Target, a putative C2 domain-containing protein from Rosoideae: MAPRGVLDVSVIGGRNLKNPDKVGKVMVIVNYKDQEHRTQPVVCHGTDPEWNEQLLFTIADSVEDVRLRVHDGDYVTDEEVGHSSIPLNTLLESGYEAQIEAHPYDVSRGGDTYGEIIVALHFHPEPGHDKDQD

Starting minibinder, 70 residues: DVQEEKRRLEDEFREKIKDLPDERKRRAEEQLENFAEEAEEYLNSGISGKSAMRWFRLLLRLLLRAVLNQ

Here is the predicted structure of the unmutated complex.
């Protein structure tokens, strides 16, 4: 069972992203269960776009992975550049506030790697349950 | 009154983001509405008003930080 709280998914940027479909802007779509949030699209100047956005998800019930998709930011195509999946079991294990510092996660498509997305994770538990005496 | 406090918090949030560019403000308000709806469901589930408001305050604090940090 997952602790109740808020997950902060900080989408910092891309690193060595491959752009096989030659899209002009890129964005990151992040899903957790039935919740979806997306970054603003940014111009992909070179291979290292920067978003620096915090996307917030509410957590309850069961623990699942956070899924990221790097996508065409202009909505010209319906194809993803690639995707990544980040497990939350270690982050949520204690039930207390916890974080995973900025870390590169592989962007994959069809079994190949297309660069990385730099992501930081921060879990904020629901307040009011930090006391021992009651 | 819990509903009055909830509305006050929403108004405070809107005041704090009023000077953001229109697209960023629109996105922030959309998520505020989602959190406000979630807090309303929390209130209606029979959980104490105090607990629901602590949850809503956490949501708004984190949302404000996320929006202003962009």
């Amino acid at each position: 069972m997952a602790p109740r709280g808020v997950l902060d998914v900080s989408v910092i940027g891309g690193r060595n992203l491959k752009n096989p479909d030659k899209v002009g802007k890129v964005m990151v779509i992040v899903n957790y269960k039935d919740q979806e949030h997306r970054t603003q699209p940014v111009v992909c100047h070179g291979t290292d776009p920067e978003w620096n956005e915090q996307l917030l998800f509410t957590i309850a019930d069961s623990v699942e992975d956070v899924r990221l998709r790097v996508h065409d930011g202009d909505y010209v195509t319906d194809e993803e550049v690639g995707h990544s999946s980040i497990p939350l079991n270690t982050l949520l294990e204690s039930g207390y506030e916890a974080q995973i510092e900025a870390h590169p996660y592989d962007v994959s498509r069809g079994g190949d790697t297309y660069g990385e997305i730099i992501v930081a994770l921060h879990f904020h538990p629901e307040p009011g349950h930090d006391k021992d005496q009651d | 009154d819990v509903q009055e406090e909830k509305r006050r918090l929403e108004d405070e949030f809107r005041e704090k983001i009023k000077d953001l560019p229109d697209e960023r403000k629109r996105r922030a308000e959309e998520q505020l509405e989602n959190f406000a709806e979630e807090a309303e469901e929390y209130l209606n589930s029979g959980i104490s008003g105090k607990s629901a408001m602590r949850w809503f305050r956490l949501l708004l604090r984190l949302l404000l930080r996320a929006v202003l940090n962009q």

The site lay across the target's β-strands, including Val6, His37, Gln54, Leu56, Thr58 and His124, and extended to the loop residues Arg4, Glu126 and Pro127. The binder met it with helices 2 and 3. All structures and binding effects here were computed rather than measured, so they may be mistaken. Each candidate was made from, and compared with, the best design up to that point, called the parent sequence.

## Candidate 1: E23L and A66L

The E23L/A66L variant was predicted to bind far worse and was dropped. In the binder, Glu23 on helix 2 had only grazed target Gln40, while Ala66 on helix 3 had rested against target Gln54. The variant could not be placed reliably on the target, so its new contacts were unknown. Leucine may have been too bulky at position 66, but neither substitution was tested alone.

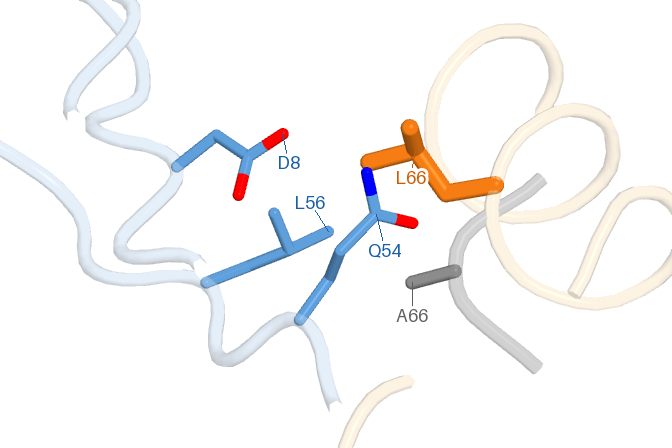
A66L near target Asp8, Gln54 and Leu56, with the old side chain in gray, the new one in orange and target residues in blue. Here and below, any dashes link polar atoms that lie close in one sampled model; the text counts only contacts that most of the models share.

## Candidate 2: W55Y

When W55Y was compared with the parent sequence, its predicted binding was far worse. The binder's Trp55, on helix 3, had covered target Gly5, Val6, Thr58 and Glu126. Tyrosine lay against target Arg4, Gly5 and Thr58 and hydrogen-bonded to the Gly5 backbone. In this setting, the new bond apparently did not repay the loss of the broad indole's packing on Val6 and Glu126, and tryptophan stayed.

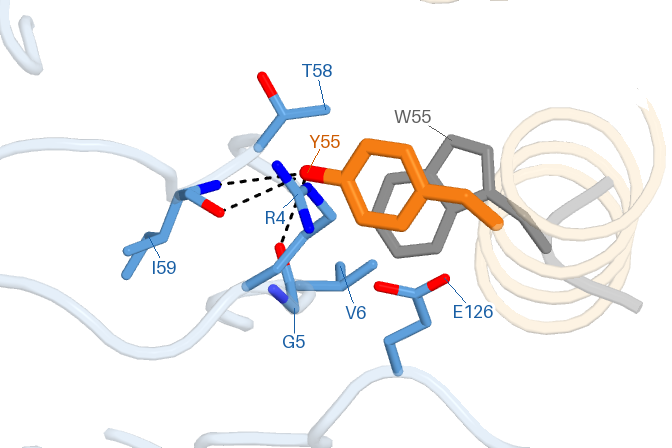
W55Y among target Arg4, Gly5, Val6, Thr58, Ile59 and Glu126.

## Candidate 3: S51D

As a result of S51D, predicted affinity decreased, so serine was kept. Neither serine nor aspartate at this helix 3 position made a lasting contact with the target. The substitution added a negative charge, but the contacts did not explain the loss.

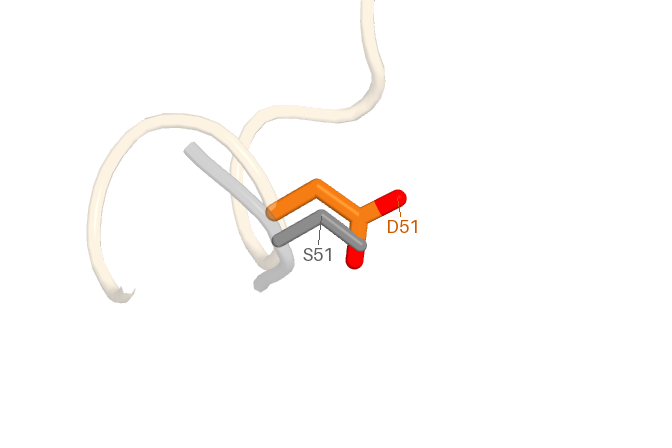
S51D on the binder, with no target residue close enough to draw.

## Candidate 4: F35P

The consequence of F35P was greatly weakened binding in the prediction. The binder's Phe35, on helix 2, had made a hydrophobic contact with target Leu56, which proline did not replace. Binder Trp55 also lost target Gly5 and Val6, although binder Gln31 and Leu59 picked up target Leu55 and Val6, respectively. Proline lacks the backbone NH that a helix relies on, so it probably distorted the helix as well as removing the ring. It was rejected.

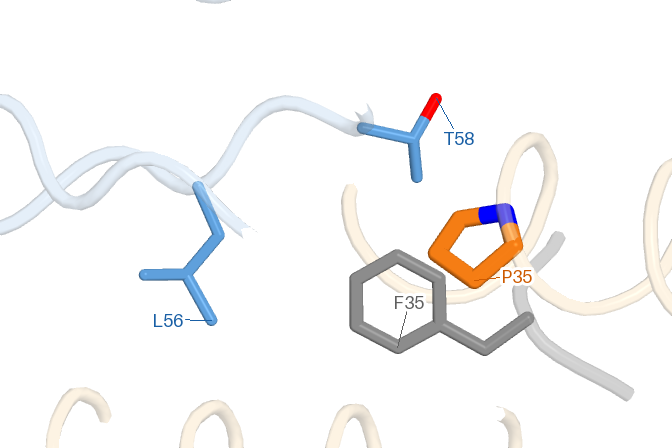
F35P beside target Leu56 and Thr58.

## Candidate 5: R54Y

The R54Y variant was expected to bind worse and was set aside. Both arginine and tyrosine leaned on target Pro127 from helix 3, so the differences lay nearby. Binder Tyr42 lost target Arg4 and traded its hydrogen bond with target Glu126 for one to the Pro127 backbone. Binder Trp55 gained target Pro125, and binder Leu59 gained target Val6. The stiffer ring may have nudged its neighbours into an arrangement that suited this sequence less well.

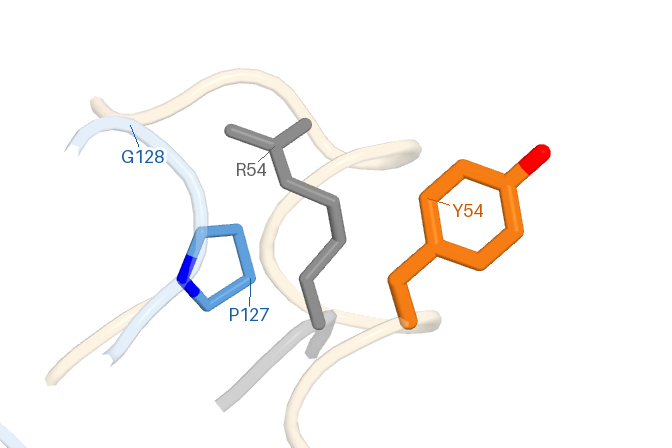
R54Y next to target Pro127 and Gly128.

## Candidate 6: R27Q

Set against the parent sequence, R27Q came out worse in computed binding. From helix 2, the binder's Arg27 had formed a salt bridge with target Glu53, touched target Gln40 and hydrogen-bonded to the backbone of target Arg38. The shorter, neutral glutamine kept none of these, which likely outweighed a new contact between binder Leu59 and target Val6. Arginine was retained.

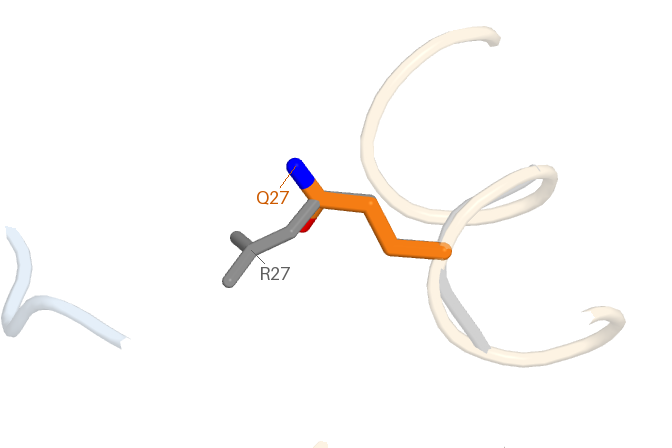
R27Q with the old binder laid onto the new pose and no target residue near enough to draw.

## Candidate 7: Y42Q

With Y42Q, modelled affinity fell sharply, and the parent sequence stood. The binder's Tyr42, on helix 2, had packed against target Arg4 and Glu126 and hydrogen-bonded to the latter. Glutamine merely brushed Arg4. Although it could hydrogen-bond in principle, it probably offered too little nonpolar surface to lie against these loops. Binder Leu59 again gained target Val6 without rescuing the candidate.

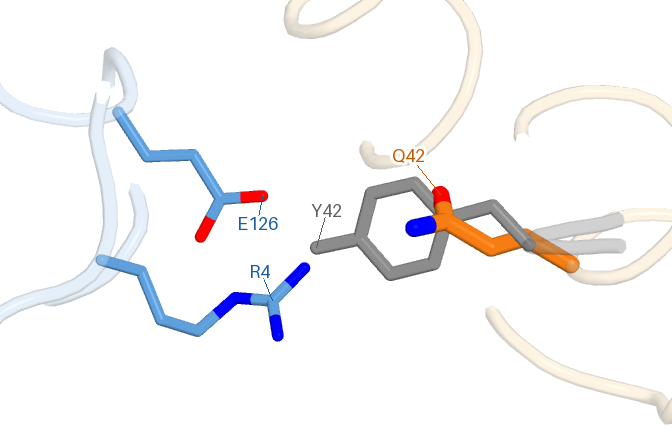
Y42Q alongside target Arg4 and Glu126.

## Candidate 8: L58D and N69Y

The predicted consequence of L58D with N69Y, both on helix 3, was weaker binding. Binder Leu58 had rested on target Pro127, whereas aspartate, a poor partner for that nonpolar ring, found no stable contact. Binder Asn69 had hydrogen-bonded to target Gln54, whereas tyrosine only skimmed target Asn52. The binder also shifted, breaking its Arg27 salt bridge to target Glu53. Either substitution could have been responsible, and neither was kept.

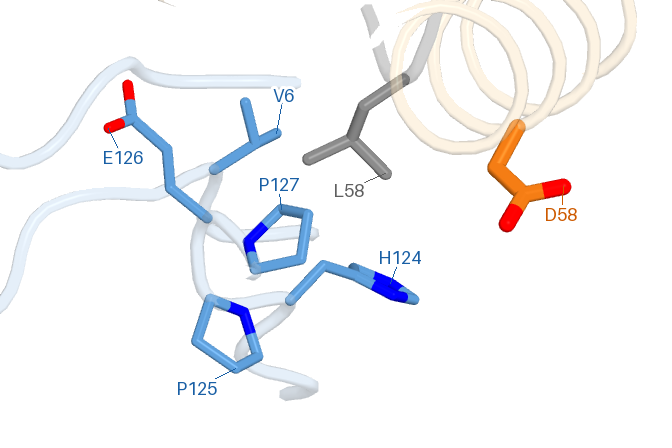
L58D near target Val6 and the stretch from His124 to Pro127.

## Candidate 9: E38I and K50T

The E38I/K50T variant was predicted to bind better and became the parent sequence. Binder position 38, on helix 2, touched target Thr58 before and after, and isoleucine may have suited the threonine's methyl group better than glutamate did. Position 50, on helix 3, had no persistent target contact as lysine or threonine.

The binder also settled differently. Its Ile47, Trp55 and Leu59 gained target His129, Pro125 and Val6, respectively, while its Arg27 left target Gln40 and Glu53 and its Tyr42 left target Arg4. The gain could not be assigned to either substitution alone.

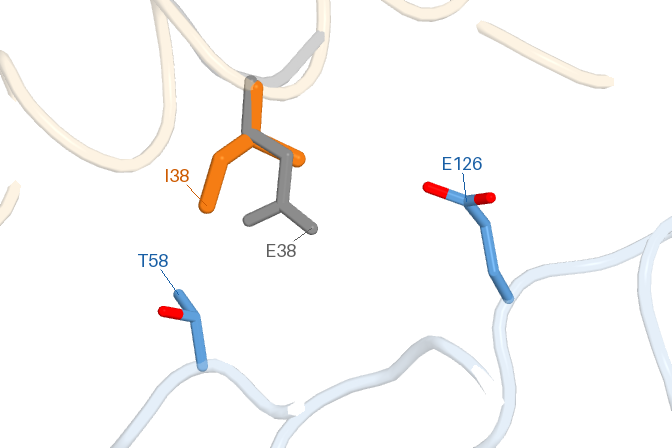
E38I near target Thr58 and Glu126, with the old binder laid onto the new pose.

## Candidate 10: E37Q and S45G

The E37Q/S45G variant was weighed against the new parent sequence, and its predicted binding was far worse. Both positions lay on helix 2. Binder residue 37 made no steady contact in either form, while Ser45 had lightly touched target His129 and glycine did not. Binder Ile47 lost His129 too. Flexible glycine might have loosened the end of the helix, though E37Q could also have contributed. Both were discarded.

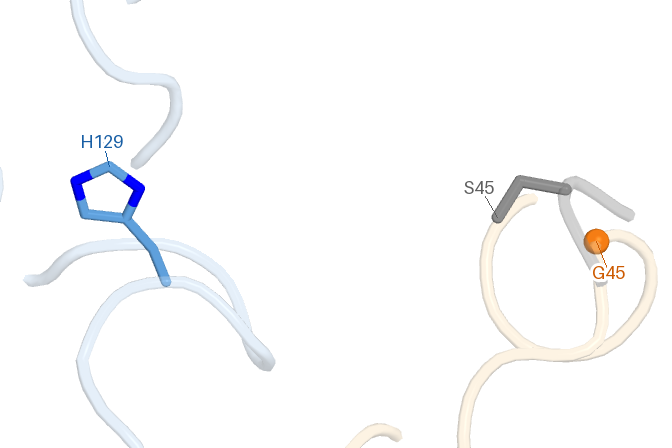
S45G beside target His129.

## Candidate 11: S51Y

As a result of S51Y, computed affinity dropped steeply, and serine stayed. The binder's Ser51 now just reached target Pro127. Tyrosine went further, hydrogen-bonding to target Glu126 and packing against it and target His129. However, the binder moved, and its Ile47, Trp55 and Leu59 lost the contacts gained in candidate 9, with its Leu62 taking over target Val6. The large ring seemed to win local contacts at the expense of the overall fit.

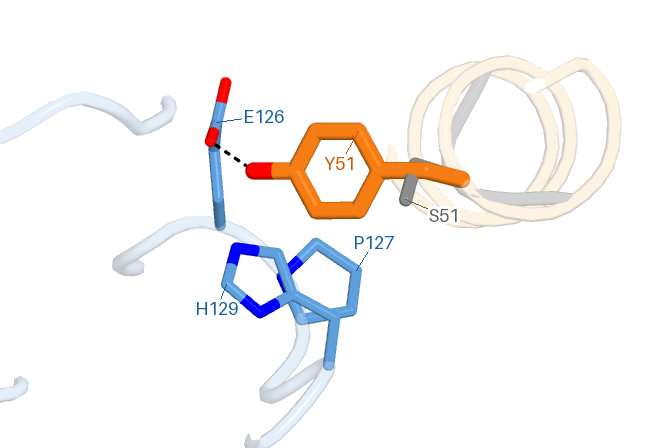
S51Y with target Glu126, Pro127 and His129, the old binder overlaid on the new pose.

## Candidate 12: I47V

The modelled consequence of I47V was stronger binding, and it was carried forward. In the loop between helices 2 and 3, binder Ile47 had packed against target His129. Valine, one carbon smaller, made only a glancing contact with target Asp130. Less bulk may have let the loop sit more comfortably, but the contacts alone did not account for the improvement.

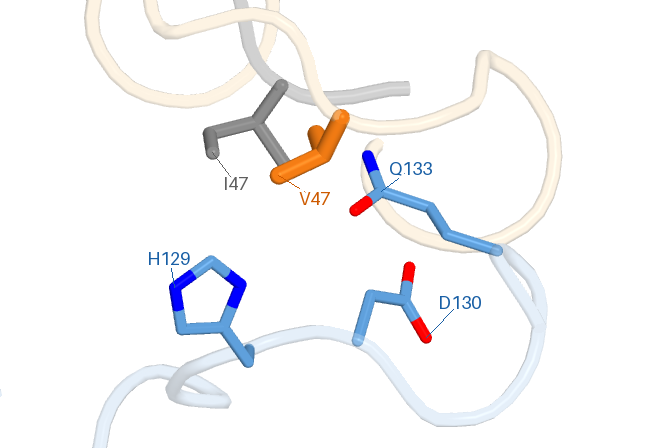
I47V near target His129, Asp130 and Gln133.

## Candidate 13: S45G and W55Y

The S45G/W55Y variant was predicted to bind much worse and was dropped. By now, binder Trp55 lay against target Gly5, Val6 and the stretch from His124 to Pro127. Tyrosine kept that stretch and hydrogen-bonded to the backbones of target Val6 and His124. Binder Gly45 made a backbone hydrogen bond with target His129, where serine had held no lasting contact.

Elsewhere, binder Tyr42 lost its bond to the target Pro127 backbone, and binder Ala66 left target Leu56. Glycine's cost to the helix may have outweighed the new bonds, but the pair did not separate the two effects.

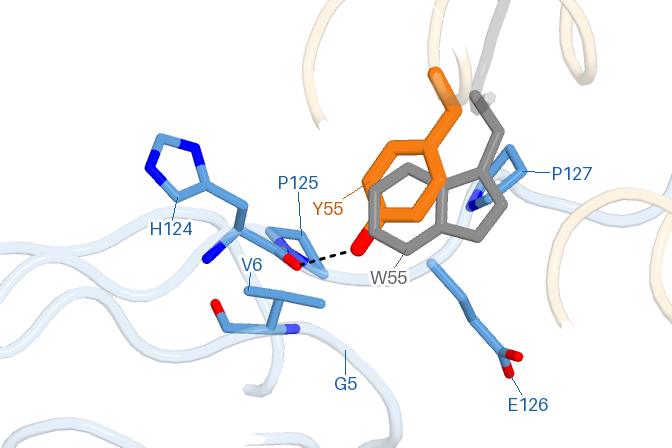
W55Y among target Gly5, Val6 and His124 through Pro127.

## Candidate 14: S45G and R65K

Compared with the parent sequence, S45G with R65K was judged far worse in predicted binding. Binder Arg65, on helix 3, had been in faint contact with target Gln54, and neither Lys65 nor Gly45 engaged the target steadily. Binder Phe35 lost target Val6, binder Asn69 lost its bond to target Gln54, and binder Tyr42 switched its bond from target Pro127 to Glu126. The pair was rejected. Every candidate carrying S45G had fared badly, which cast suspicion on glycine without isolating it.

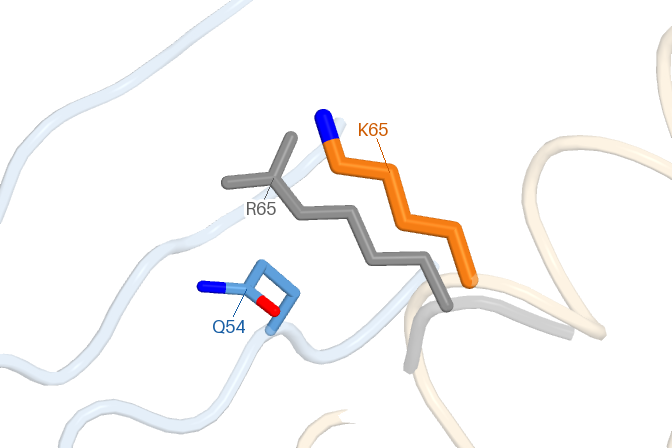
R65K beside target Gln54.

## Candidate 15: Y42L and W55Y

With Y42L and W55Y together, predicted affinity increased, giving a new parent sequence. Binder Leu42 preserved the packing on target Glu126 and Pro127 without tyrosine's hydrogen bond to the Pro127 backbone, suggesting that nonpolar surface mattered more there. Binder Tyr55 again bonded to the backbones of target Val6 and His124 and lay along His124 to Pro127. Binder Ser51 and Leu58 gained target Pro127 and His124, respectively, while binder Ile38 left target Thr58.

Tyr55 had made the same contacts in candidate 13, so they did not guarantee a gain. Its value probably depended on the surrounding residues, and Y42L was never tested alone.

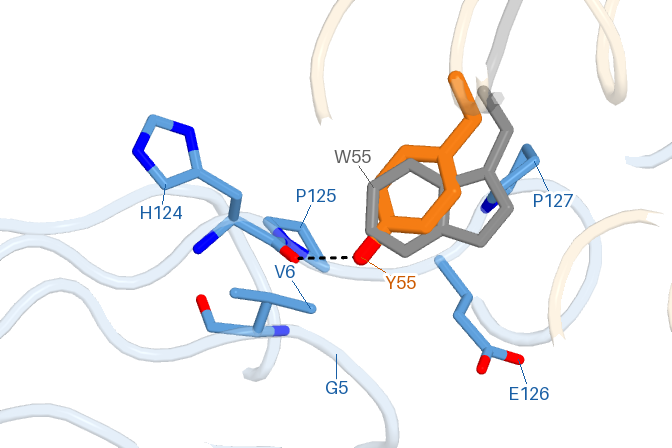
W55Y with target Gly5, Val6, His124, Pro125, Glu126 and Pro127.

## Candidate 16: Y55M

The consequence of Y55M was much weaker predicted binding, so tyrosine stayed. Methionine, lacking both ring and hydroxyl, lost the bonds to the target Val6 and His124 backbones and settled against target Arg4, Gly5 and Glu126. The binder shifted, restoring its Arg27 salt bridge to target Glu53 but breaking its Gln31 bond to the target Leu56 backbone. Its Phe35 and Leu42 also left target Val6 and Glu126, respectively. A well-seated aromatic ring at position 55 apparently helped align the whole interface.

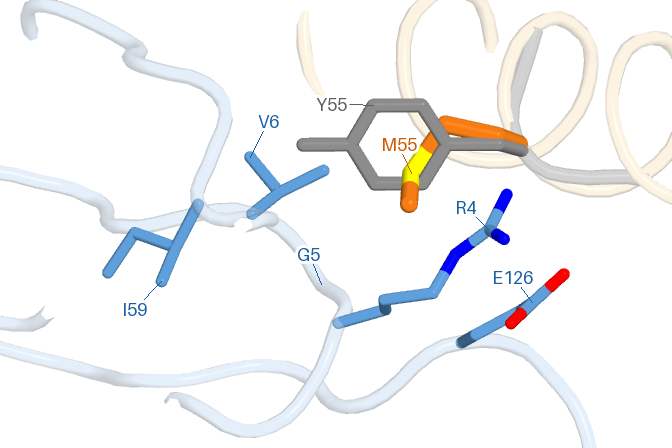
Y55M near target Arg4, Gly5, Val6, Ile59 and Glu126, with the old binder laid onto the new pose.

## What the predictions favored

The best design overall was candidate 15: DVQEEKRRLEDEFREKIKDLPDERKRRAEEQLENFAEIAEELLNSGVSGTSAMRYFRLLLRLLLRAVLNQ

It carried E38I, Y42L, I47V, K50T and W55Y. Its interface was modelled with confidence, and its predicted binding was far better than that of the starting design.

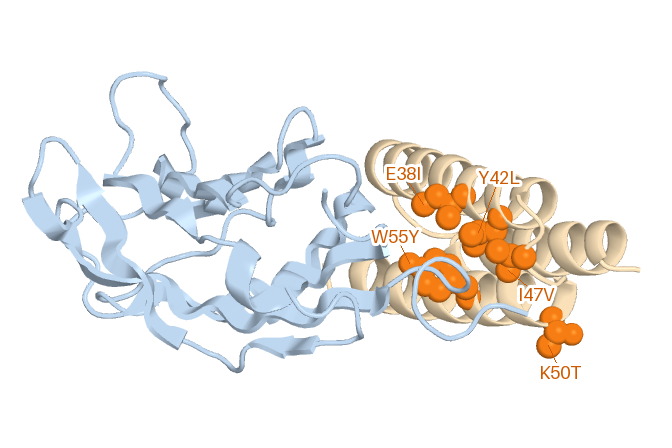
The final complex, with the target in pale blue, the binder in pale orange and side chains that differ from the start as orange spheres.

The predictions favored a hydrophobic centre, with binder Phe35, Leu58, Leu59, Leu62 and Leu63 covering target Val6, Leu56 and His124. Beside it, they favored an aromatic residue at binder position 55, finally a tyrosine bonding to the target backbone, paired with leucine at 42 against target Glu126 and Pro127. Compact side chains, binder Val47 and Ser51, suited the region near that loop. Polar contacts lined the rim: binder Gln31 to the target Leu56 backbone, binder Arg65 to target Asp8, and binder Asn69 to target Gln54.

In the binder, the predictions disfavored proline at 35, glutamine at 27 or 42, methionine at 55, aspartate or tyrosine at 51, and tyrosine at 54. Glycine at 45, aspartate at 58 and leucine at 66 were also suspect, though seen only in pairs. Added contacts were not enough by themselves, and the predictions appeared to favor side chains that kept both helices seated across the target's strands and adjoining loop.